The target was a bacterial PIN domain-containing protein. Its binding site was a largely hydrophobic surface formed by helices and neighbouring loops, with charged residues around the rim.

Target sequence: MSGRYLLDTNAIINLLKDENASFKFKDKKGVYFVSIITEMELLSFKDITKQDKIKIKKFLPKSCIININKAIKDKTIELRKKKSIKLPDAVICATAMVKNLTLVSDDERLSKIKGLNIVALSDFVD

Starting sequence of the 66-residue minibinder: MERLTIEEILRRMEELYERLSEPARQRFILYFLYTLVLSRRVERGERVDLSRARAFYRELRESVDS

The two are predicted to dock like this:
């Protein structure tokens, strides 16, 4: 059964920087999503020109981007009340929990959140 | 394949997009972003290894051909 995954921003950045390791996803039939926060950070990357950003938006499947709806907002607020967690991380965790996605992240602090399904990036890629 | 420049790799990736299956399209954005960032490093005069970008293109192309 193929999994449904949410890639956090640091996971994507680390994949982009890995010049020497194979980064083929172990779940070849998996479905991958990103939060709207991650899209904003990718489009804000200073090394990419305005024309590159147009290409990124053209090719980024809208079905892979998860916006912040009321349920995700409410869960984010709940997580922030219970944990010392920065807002972008709280949004990403809330998105994974509300949408029943497995978060791909190397942030060990997030692994302690009850109800969050999380895998380390190192265990997720070849 | 050894003669493909970074700009040719990007162009060929873009040409494949509409032919990619759903799983390949979901991987496309990451492979394309990697190659795009690498192309900016080449533009700045950095000497970079293109083997990873070529492998990404080959994987995408093979997903269309199968």
């Amino acid at each position: 059964m193929s999994g449904r995954y949410l890639l956090d921003t640091n996971a994507i950045i680390n994949l982009l920087k890995d010049e020497n390791a194979s980064f083929k996803f172990k779940d070849k039939k998996g479905v991958y999503f990103v939060s709207i926060i991650t899209e904003m950070e990718l489009l804000s990357f200073k090394d990419i020109t305005k024309q590159d950003k147009i290409k990124i938006k053209k090719f980024l499947p809208k079905s892979c981007i998860i916006n912040i709806n009321k349920a995700i907002k409410d869960k984010t607020i709940e997580l922030r009340k219970k944990k010392s967690i920065k807002l972008p991380d709280a949004v990403i965790c809330a998105t994974a929990m509300v949408k029943n996605l497995t978060l791909v992240s190397d942030d060990e602090r997030l692994s302690k959140i009850k109800g969050l399904n999380i895998v380390a990036l190192s265990d997720f890629v070849d | 394949m050894e003669r493909l420049t970074i700009e040719e790799i990007l162009r060929r990736m873009e040409e494949l997009y509409e032919r990619l299956s759903e799983p390949a399209r979901q991987r496309f954005i990451l492979y394309f972003l990697y190659t795009l960032v690498l192309s900016r490093r080449v533009e700045r005069g950095e000497r970079v290894d293109l083997s990873r970008a070529r492998a990404f293109y080959r994987e995408l192309r093979e997903s269309v051909d199968s």

All structures and effects on binding were computed with a model, and none was measured. In the starting complex, the binder's second helix laid nonpolar side chains across target I12, L16, F23, F25, I56 and F59, flanked by the first and third helices. Each mutant was made from, and compared with, the best design up to that point, termed the parent sequence.

The first mutant carried I29→T in the second helix, where isoleucine had rested against target I56 and L60. With threonine in place, the binder was predicted to bind worse, and the parent was retained. No reliable pose emerged, but a smaller, polar side chain may have covered these aliphatic residues poorly.

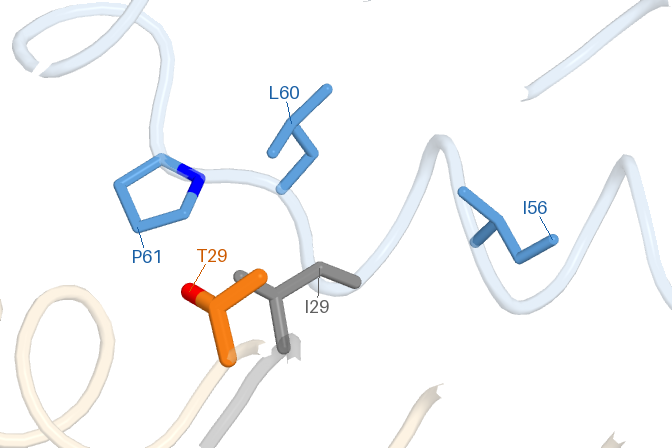
Binder I29→T beside target I56, L60 and P61, with the old side chain gray, the new one orange and target residues blue. Dashes in these pictures mark polar contacts in a single prediction; the text follows the consensus of the predictions, so the two can differ.

Y17→T, R27→G and L33→K were combined. First-helix Y17 had contacted target F59 and hydrogen-bonded to its backbone; in the second helix, R27 had met target F25 and the K28 backbone, and L33 target L16, L42 and I56. Taken together, the mutations appeared to disfavor modelled binding strongly. The complex was uncertain, and burial of a lysine charge was only one possible cause.

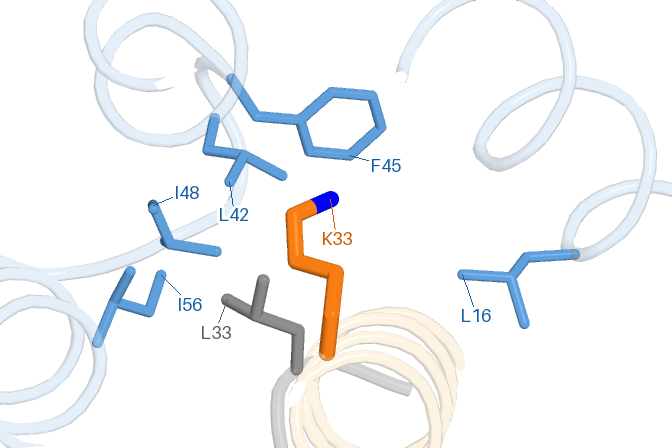
Binder L33→K among target L16, L42 and I56.

L36→Y replaced a second-helix leucine lying against target D52 and I56. In silico, affinity fell far below that of the parent sequence. The binder could not be placed with confidence; the bulkier ring may have lacked room.

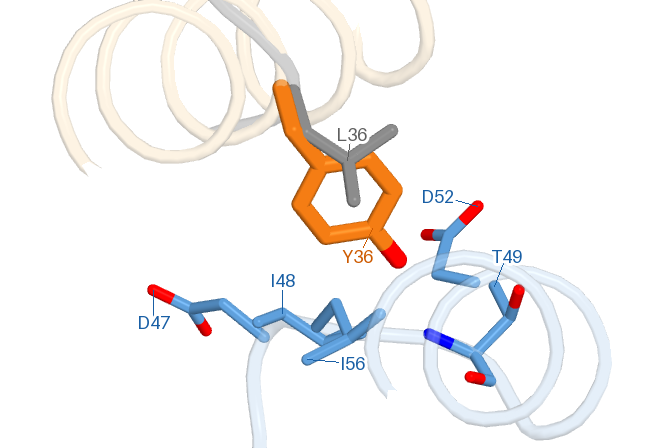
Binder L36→Y near target I48, D52 and I56.

L30→I, L36→R and R52→E came next. Second-helix L30 had touched target I12 and F25, L36 had touched target D52 and I56, and third-helix R52 had hydrogen-bonded to the target backbone from D18 to A21. If all three were made, the binder was expected to bind far worse. No dependable structure resulted, although glutamate's inability to donate arginine's hydrogen bonds may have contributed.

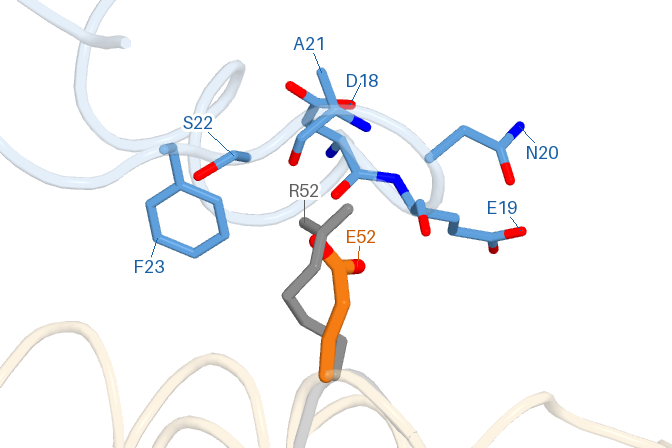
Binder R52→E beside the target loop from D18 to F23.

F32→Y, R52→Y and F56→A altered the second helix's contact with target K55 and F59 and the third helix's contacts with target D18 to A21 and F23, respectively. The model suggested that the set likely disfavored complex formation. New contacts were unresolved, but the third helix may have lost its hold on the target loop.

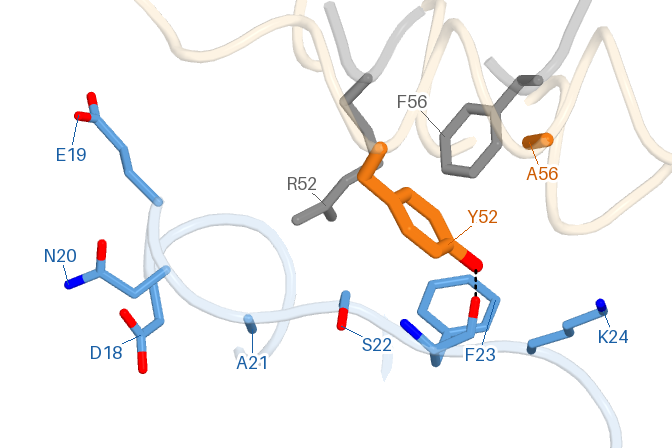
Binder R52→Y and F56→A along target residues D18 to K24.

F32→M alone replaced the ring lying against target K55 and F59. With methionine in place, the binder plausibly bound worse, according to the prediction. The pose was unclear; in this parent, a flexible chain may have covered target F59 less well than a ring.

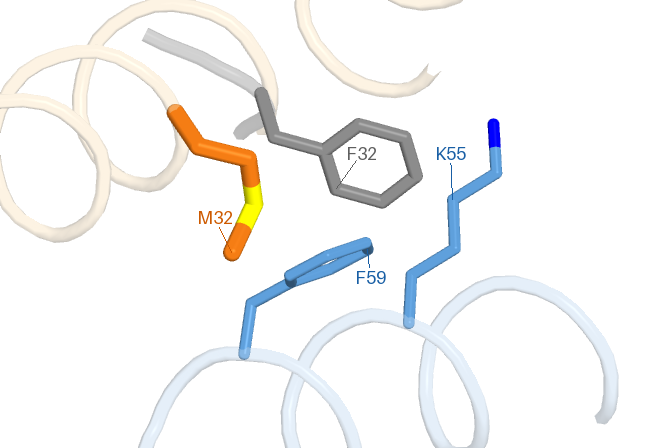
Binder F32→M beside target K55 and F59.

Another mutant joined F28→Y, L33→I and L60→F. Second-helix F28 had leaned on target F59, and L33 on target L16, L42 and I56, while the binder's third-helix L60 had no consistent partner. As a group, these appeared highly unfavorable to predicted binding. No trustworthy pose was available to apportion the effect, though β-branched isoleucine may have fitted the leucine's space badly.

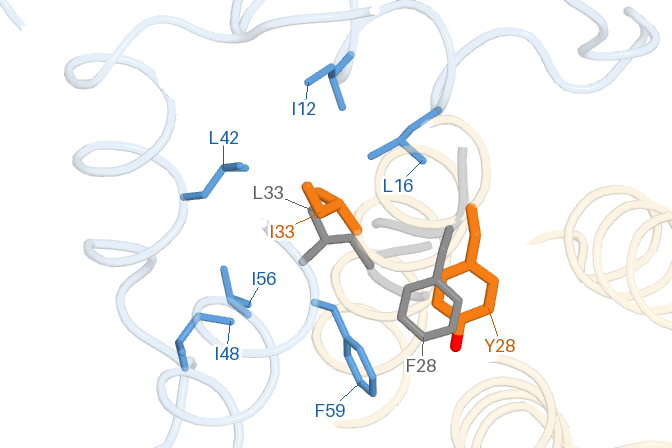
Binder L33→I and F28→Y near target L16, L42, I56 and F59.

R25→F changed an arginine in the loop before the second helix that had only grazed target P61. Computed affinity declined sharply relative to the parent sequence. No pose was established, and that marginal contact did not explain the loss.

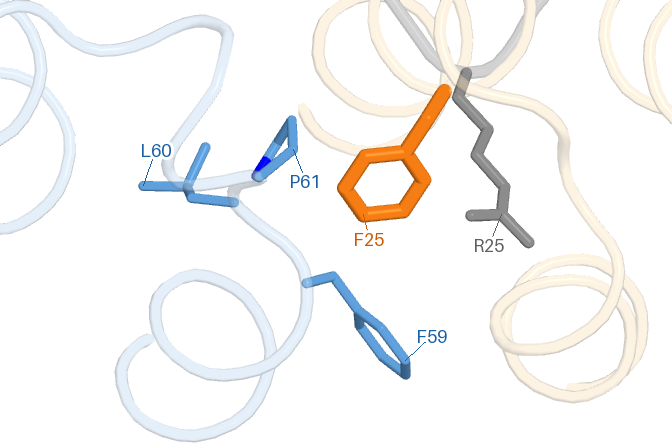
Binder R25→F near target F59, L60 and P61.

L30→E, L33→Y and Y34→K changed second-helix residues that together had covered target I12, L16, F25, L42 and I56. Given these mutations, the binder was expected to bind worse. Its placement was uncertain, but charges facing a nonpolar surface were a plausible cost.

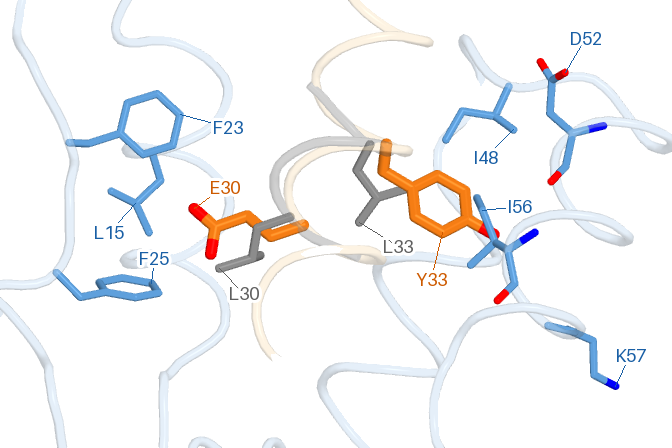
Binder L33→Y and L30→E near target L15, F23, F25 and I56.

R25→M put methionine at the loop position that had brushed target P61. By the model's estimate, it likely disfavored complex formation by a wide margin. Again there was no reliable pose, and the contacts offered no explanation.

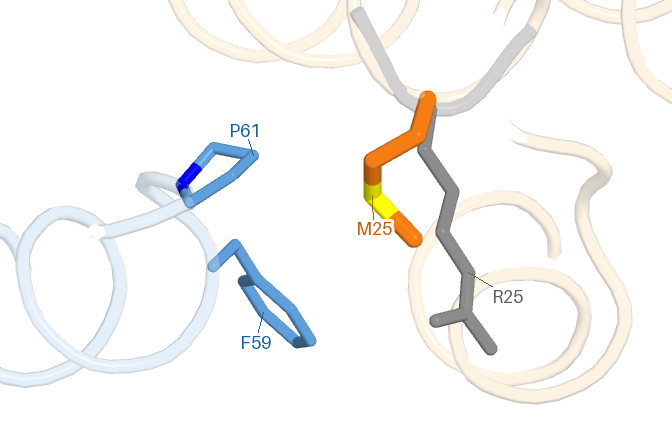
Binder R25→M near target F59 and P61.

R25→F, I29→T and F32→M were then combined, still in the starting sequence. The original residues had respectively skimmed target P61, contacted target I56 and L60, and lain against target K55 and F59. With all three in place, the binder was predicted to bind far better, and this mutant became the parent sequence.

The pose shifted, and binder F25 settled into a hydrophobic pocket of target L7, I12, Y32, V34, L60 and C64. Binder T29 made only glancing contacts, M32 lay on target F59, and Y34 gained a hydrogen bond to target E19. Binder R27 and L30 reached target F23, while F28 left target F59 and R27 released the target K28 backbone. Each mutation had been unfavorable alone, so the gain depended on their combination. Smaller side chains at 29, 32 or both may have permitted the shift that buried the new ring.

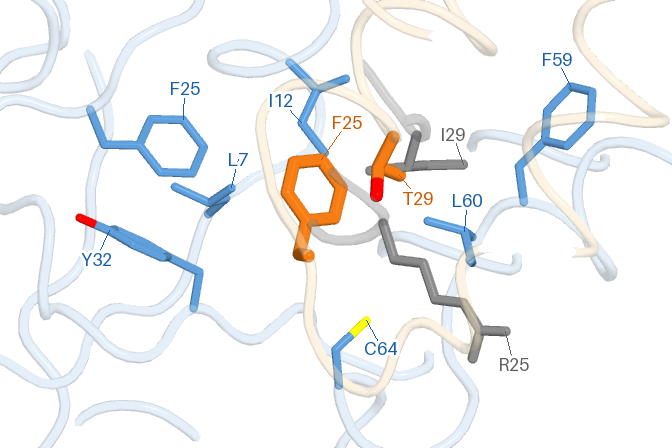
Binder R25→F and I29→T with target L7, I12, F25, Y32, F59, L60 and C64.

F25→R, Q26→R and M32→F followed. Binder F25 had filled the pocket, its loop neighbour Q26 had lightly touched the target's own F25, and M32 had met target F59. Taken together, they appeared to disfavor modelled binding greatly. No dependable pose remained, perhaps because arginine suited the nonpolar pocket poorly, although the effects were not separated.

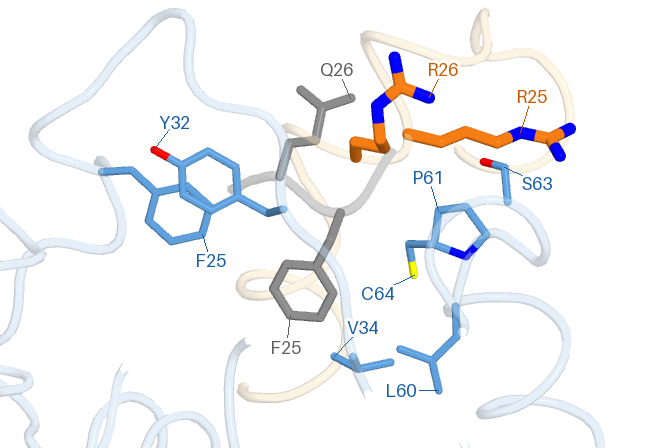
Binder F25→R and Q26→R near target F25, Y32, V34 and C64.

F25→L exchanged only the pocket-filling ring for an aliphatic side chain. In silico, affinity dropped steeply from that of the parent sequence. The complex was poorly defined, and hydrophobicity alone seemed insufficient: leucine probably lacked the ring's reach and flat surface.

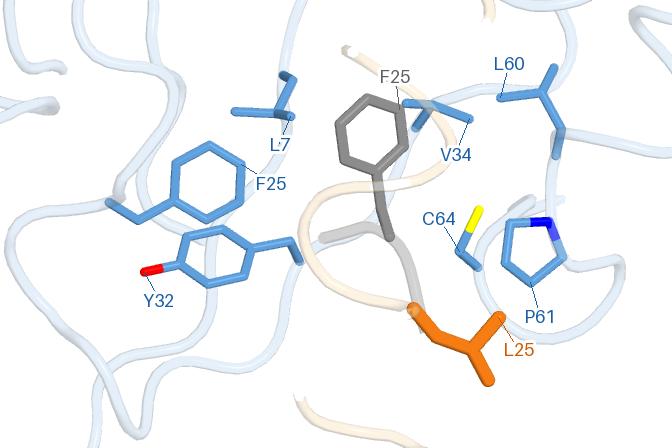
Binder F25→L among target L7, Y32, V34, L60 and C64.

V37→F enlarged a second-helix valine that had touched target F45 initially but had no stable contact after the shift. With this mutation made, the binder was expected to bind better, and the mutant became the parent sequence. Binder F37 reached target L16, F45 and I48, apparently filling a hydrophobic space that valine was too short to occupy.

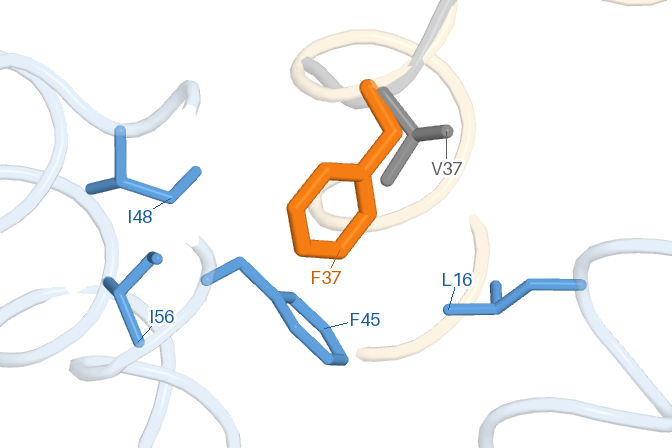
Binder V37→F near target L16, F45 and I48.

E22→D, L30→F and R52→M were introduced together. Binder loop residue E22 had grazed target P61, and L30 had contacted target L15, F23 and F25. Binder R52 had hydrogen-bonded to the backbone of target D18, E19 and A21 and formed a salt bridge with E19. The prediction was that the set likely disfavored complex formation. Binder D22 had no lasting contact, F30 added target L16 while L33 lost it, and M52 lay against target A21, S22 and F23. The new packing may not have repaid the loss of arginine's polar bonds.

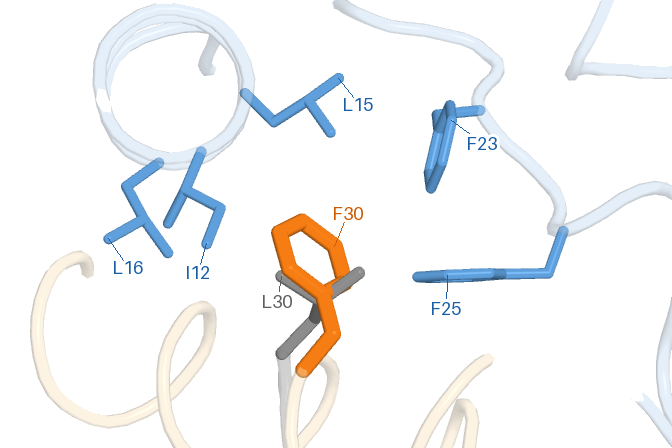
Binder L30→F among target L15, L16, F23 and F25.

Y31→G removed a second-helix ring that had rested on target F23. With glycine in place, the modelled binder plausibly bound worse. G31 made no steady contact, and binder F25 lost target I12 and V34, although T29 and L30 gained contacts. Both the missing ring and glycine's low helix propensity could have loosened the fit.

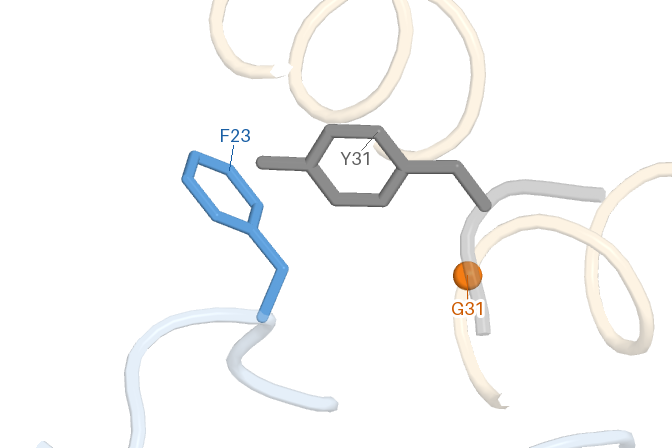
Binder Y31→G beside target F23.

E22→P, F25→R and M32→K changed binder residues that had respectively brushed target P61, occupied the pocket and covered target F59. Jointly, they appeared very unfavorable to predicted binding. No credible pose was found; charges at two nonpolar contacts were a likely cause, though proline might also have distorted the loop.

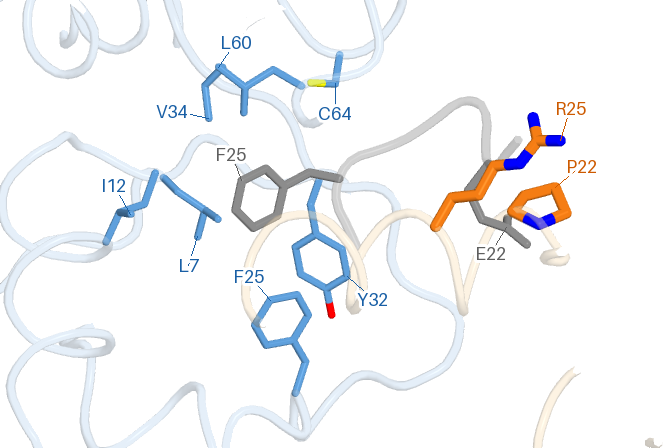
Binder F25→R and E22→P with target L7, I12, Y32, V34 and L60.

Y17→V replaced the first-helix tyrosine that had lain against target F59 and hydrogen-bonded to its backbone. Computed affinity fell far below the parent's. V17 only skimmed target K58, and binder Y34 and R52 lost their hydrogen bond and salt bridge, respectively, to target E19. The tyrosine may therefore have steadied the wider interface.

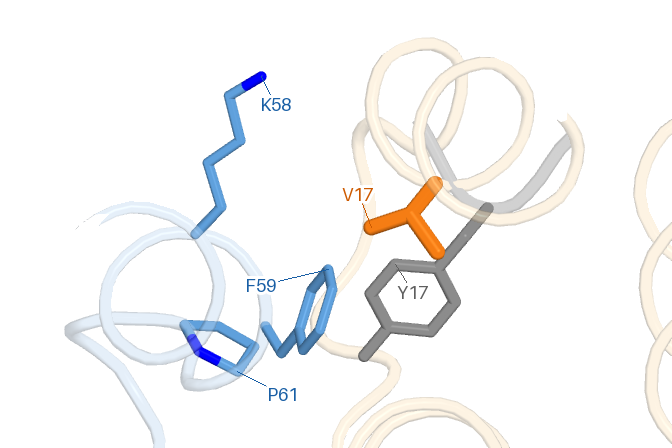
Binder Y17→V near target K58, F59 and P61.

L33→Y altered the central leucine contacting target L16 and I56. If this mutation was made, the binder was predicted to bind far worse. No reliable pose was obtained, but a large ring with a polar hydroxyl probably did not fit this nonpolar space.

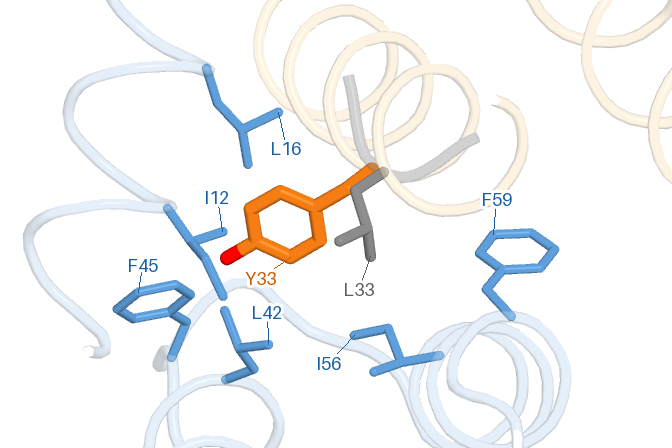
Binder L33→Y among target I12, L16, L42 and I56.

The best design overall carried R25→F, I29→T, F32→M and V37→F. Its interface was confidently modelled, and it was predicted to bind far better than the starting design.

Final sequence: MERLTIEEILRRMEELYERLSEPAFQRFTLYMLYTLFLSRRVERGERVDLSRARAFYRELRESVDS

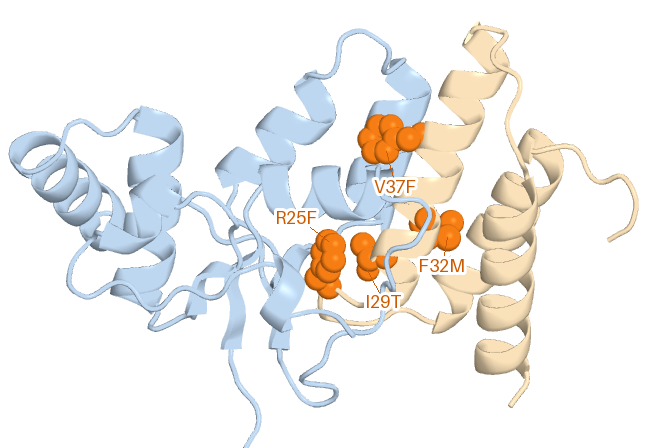
The final complex, with the target pale blue, the binder pale orange and side chains differing from the start as orange spheres.

For this target, the predictions favored a hydrophobic helix with an aromatic anchor toward each end: binder F25 in the pocket around target L7, Y32, V34 and L60, and binder F37 against target L16, F45 and I48. Binder F25 was favored in company with T29 and M32, but not alone. Between the anchors, the preferred design kept leucines at binder positions 30, 33 and 36, with Y31 on target F23 and Y17 both covering and hydrogen-bonding to target F59.

At the rim, the final model placed binder R52 on the target loop around E19. It also paired binder R40, R41 and R44 with target D52, E19 and D47, and binder E14 and E18 with target K55 and K58, although those pairs were never varied. The predictions argued against tyrosine at binder positions 33 or 36, against the smaller residues tried in place of the rings at 17, 25 and 31, and, on evidence from combined mutations only, against charges on the hydrophobic face or loss of the arginine at 52.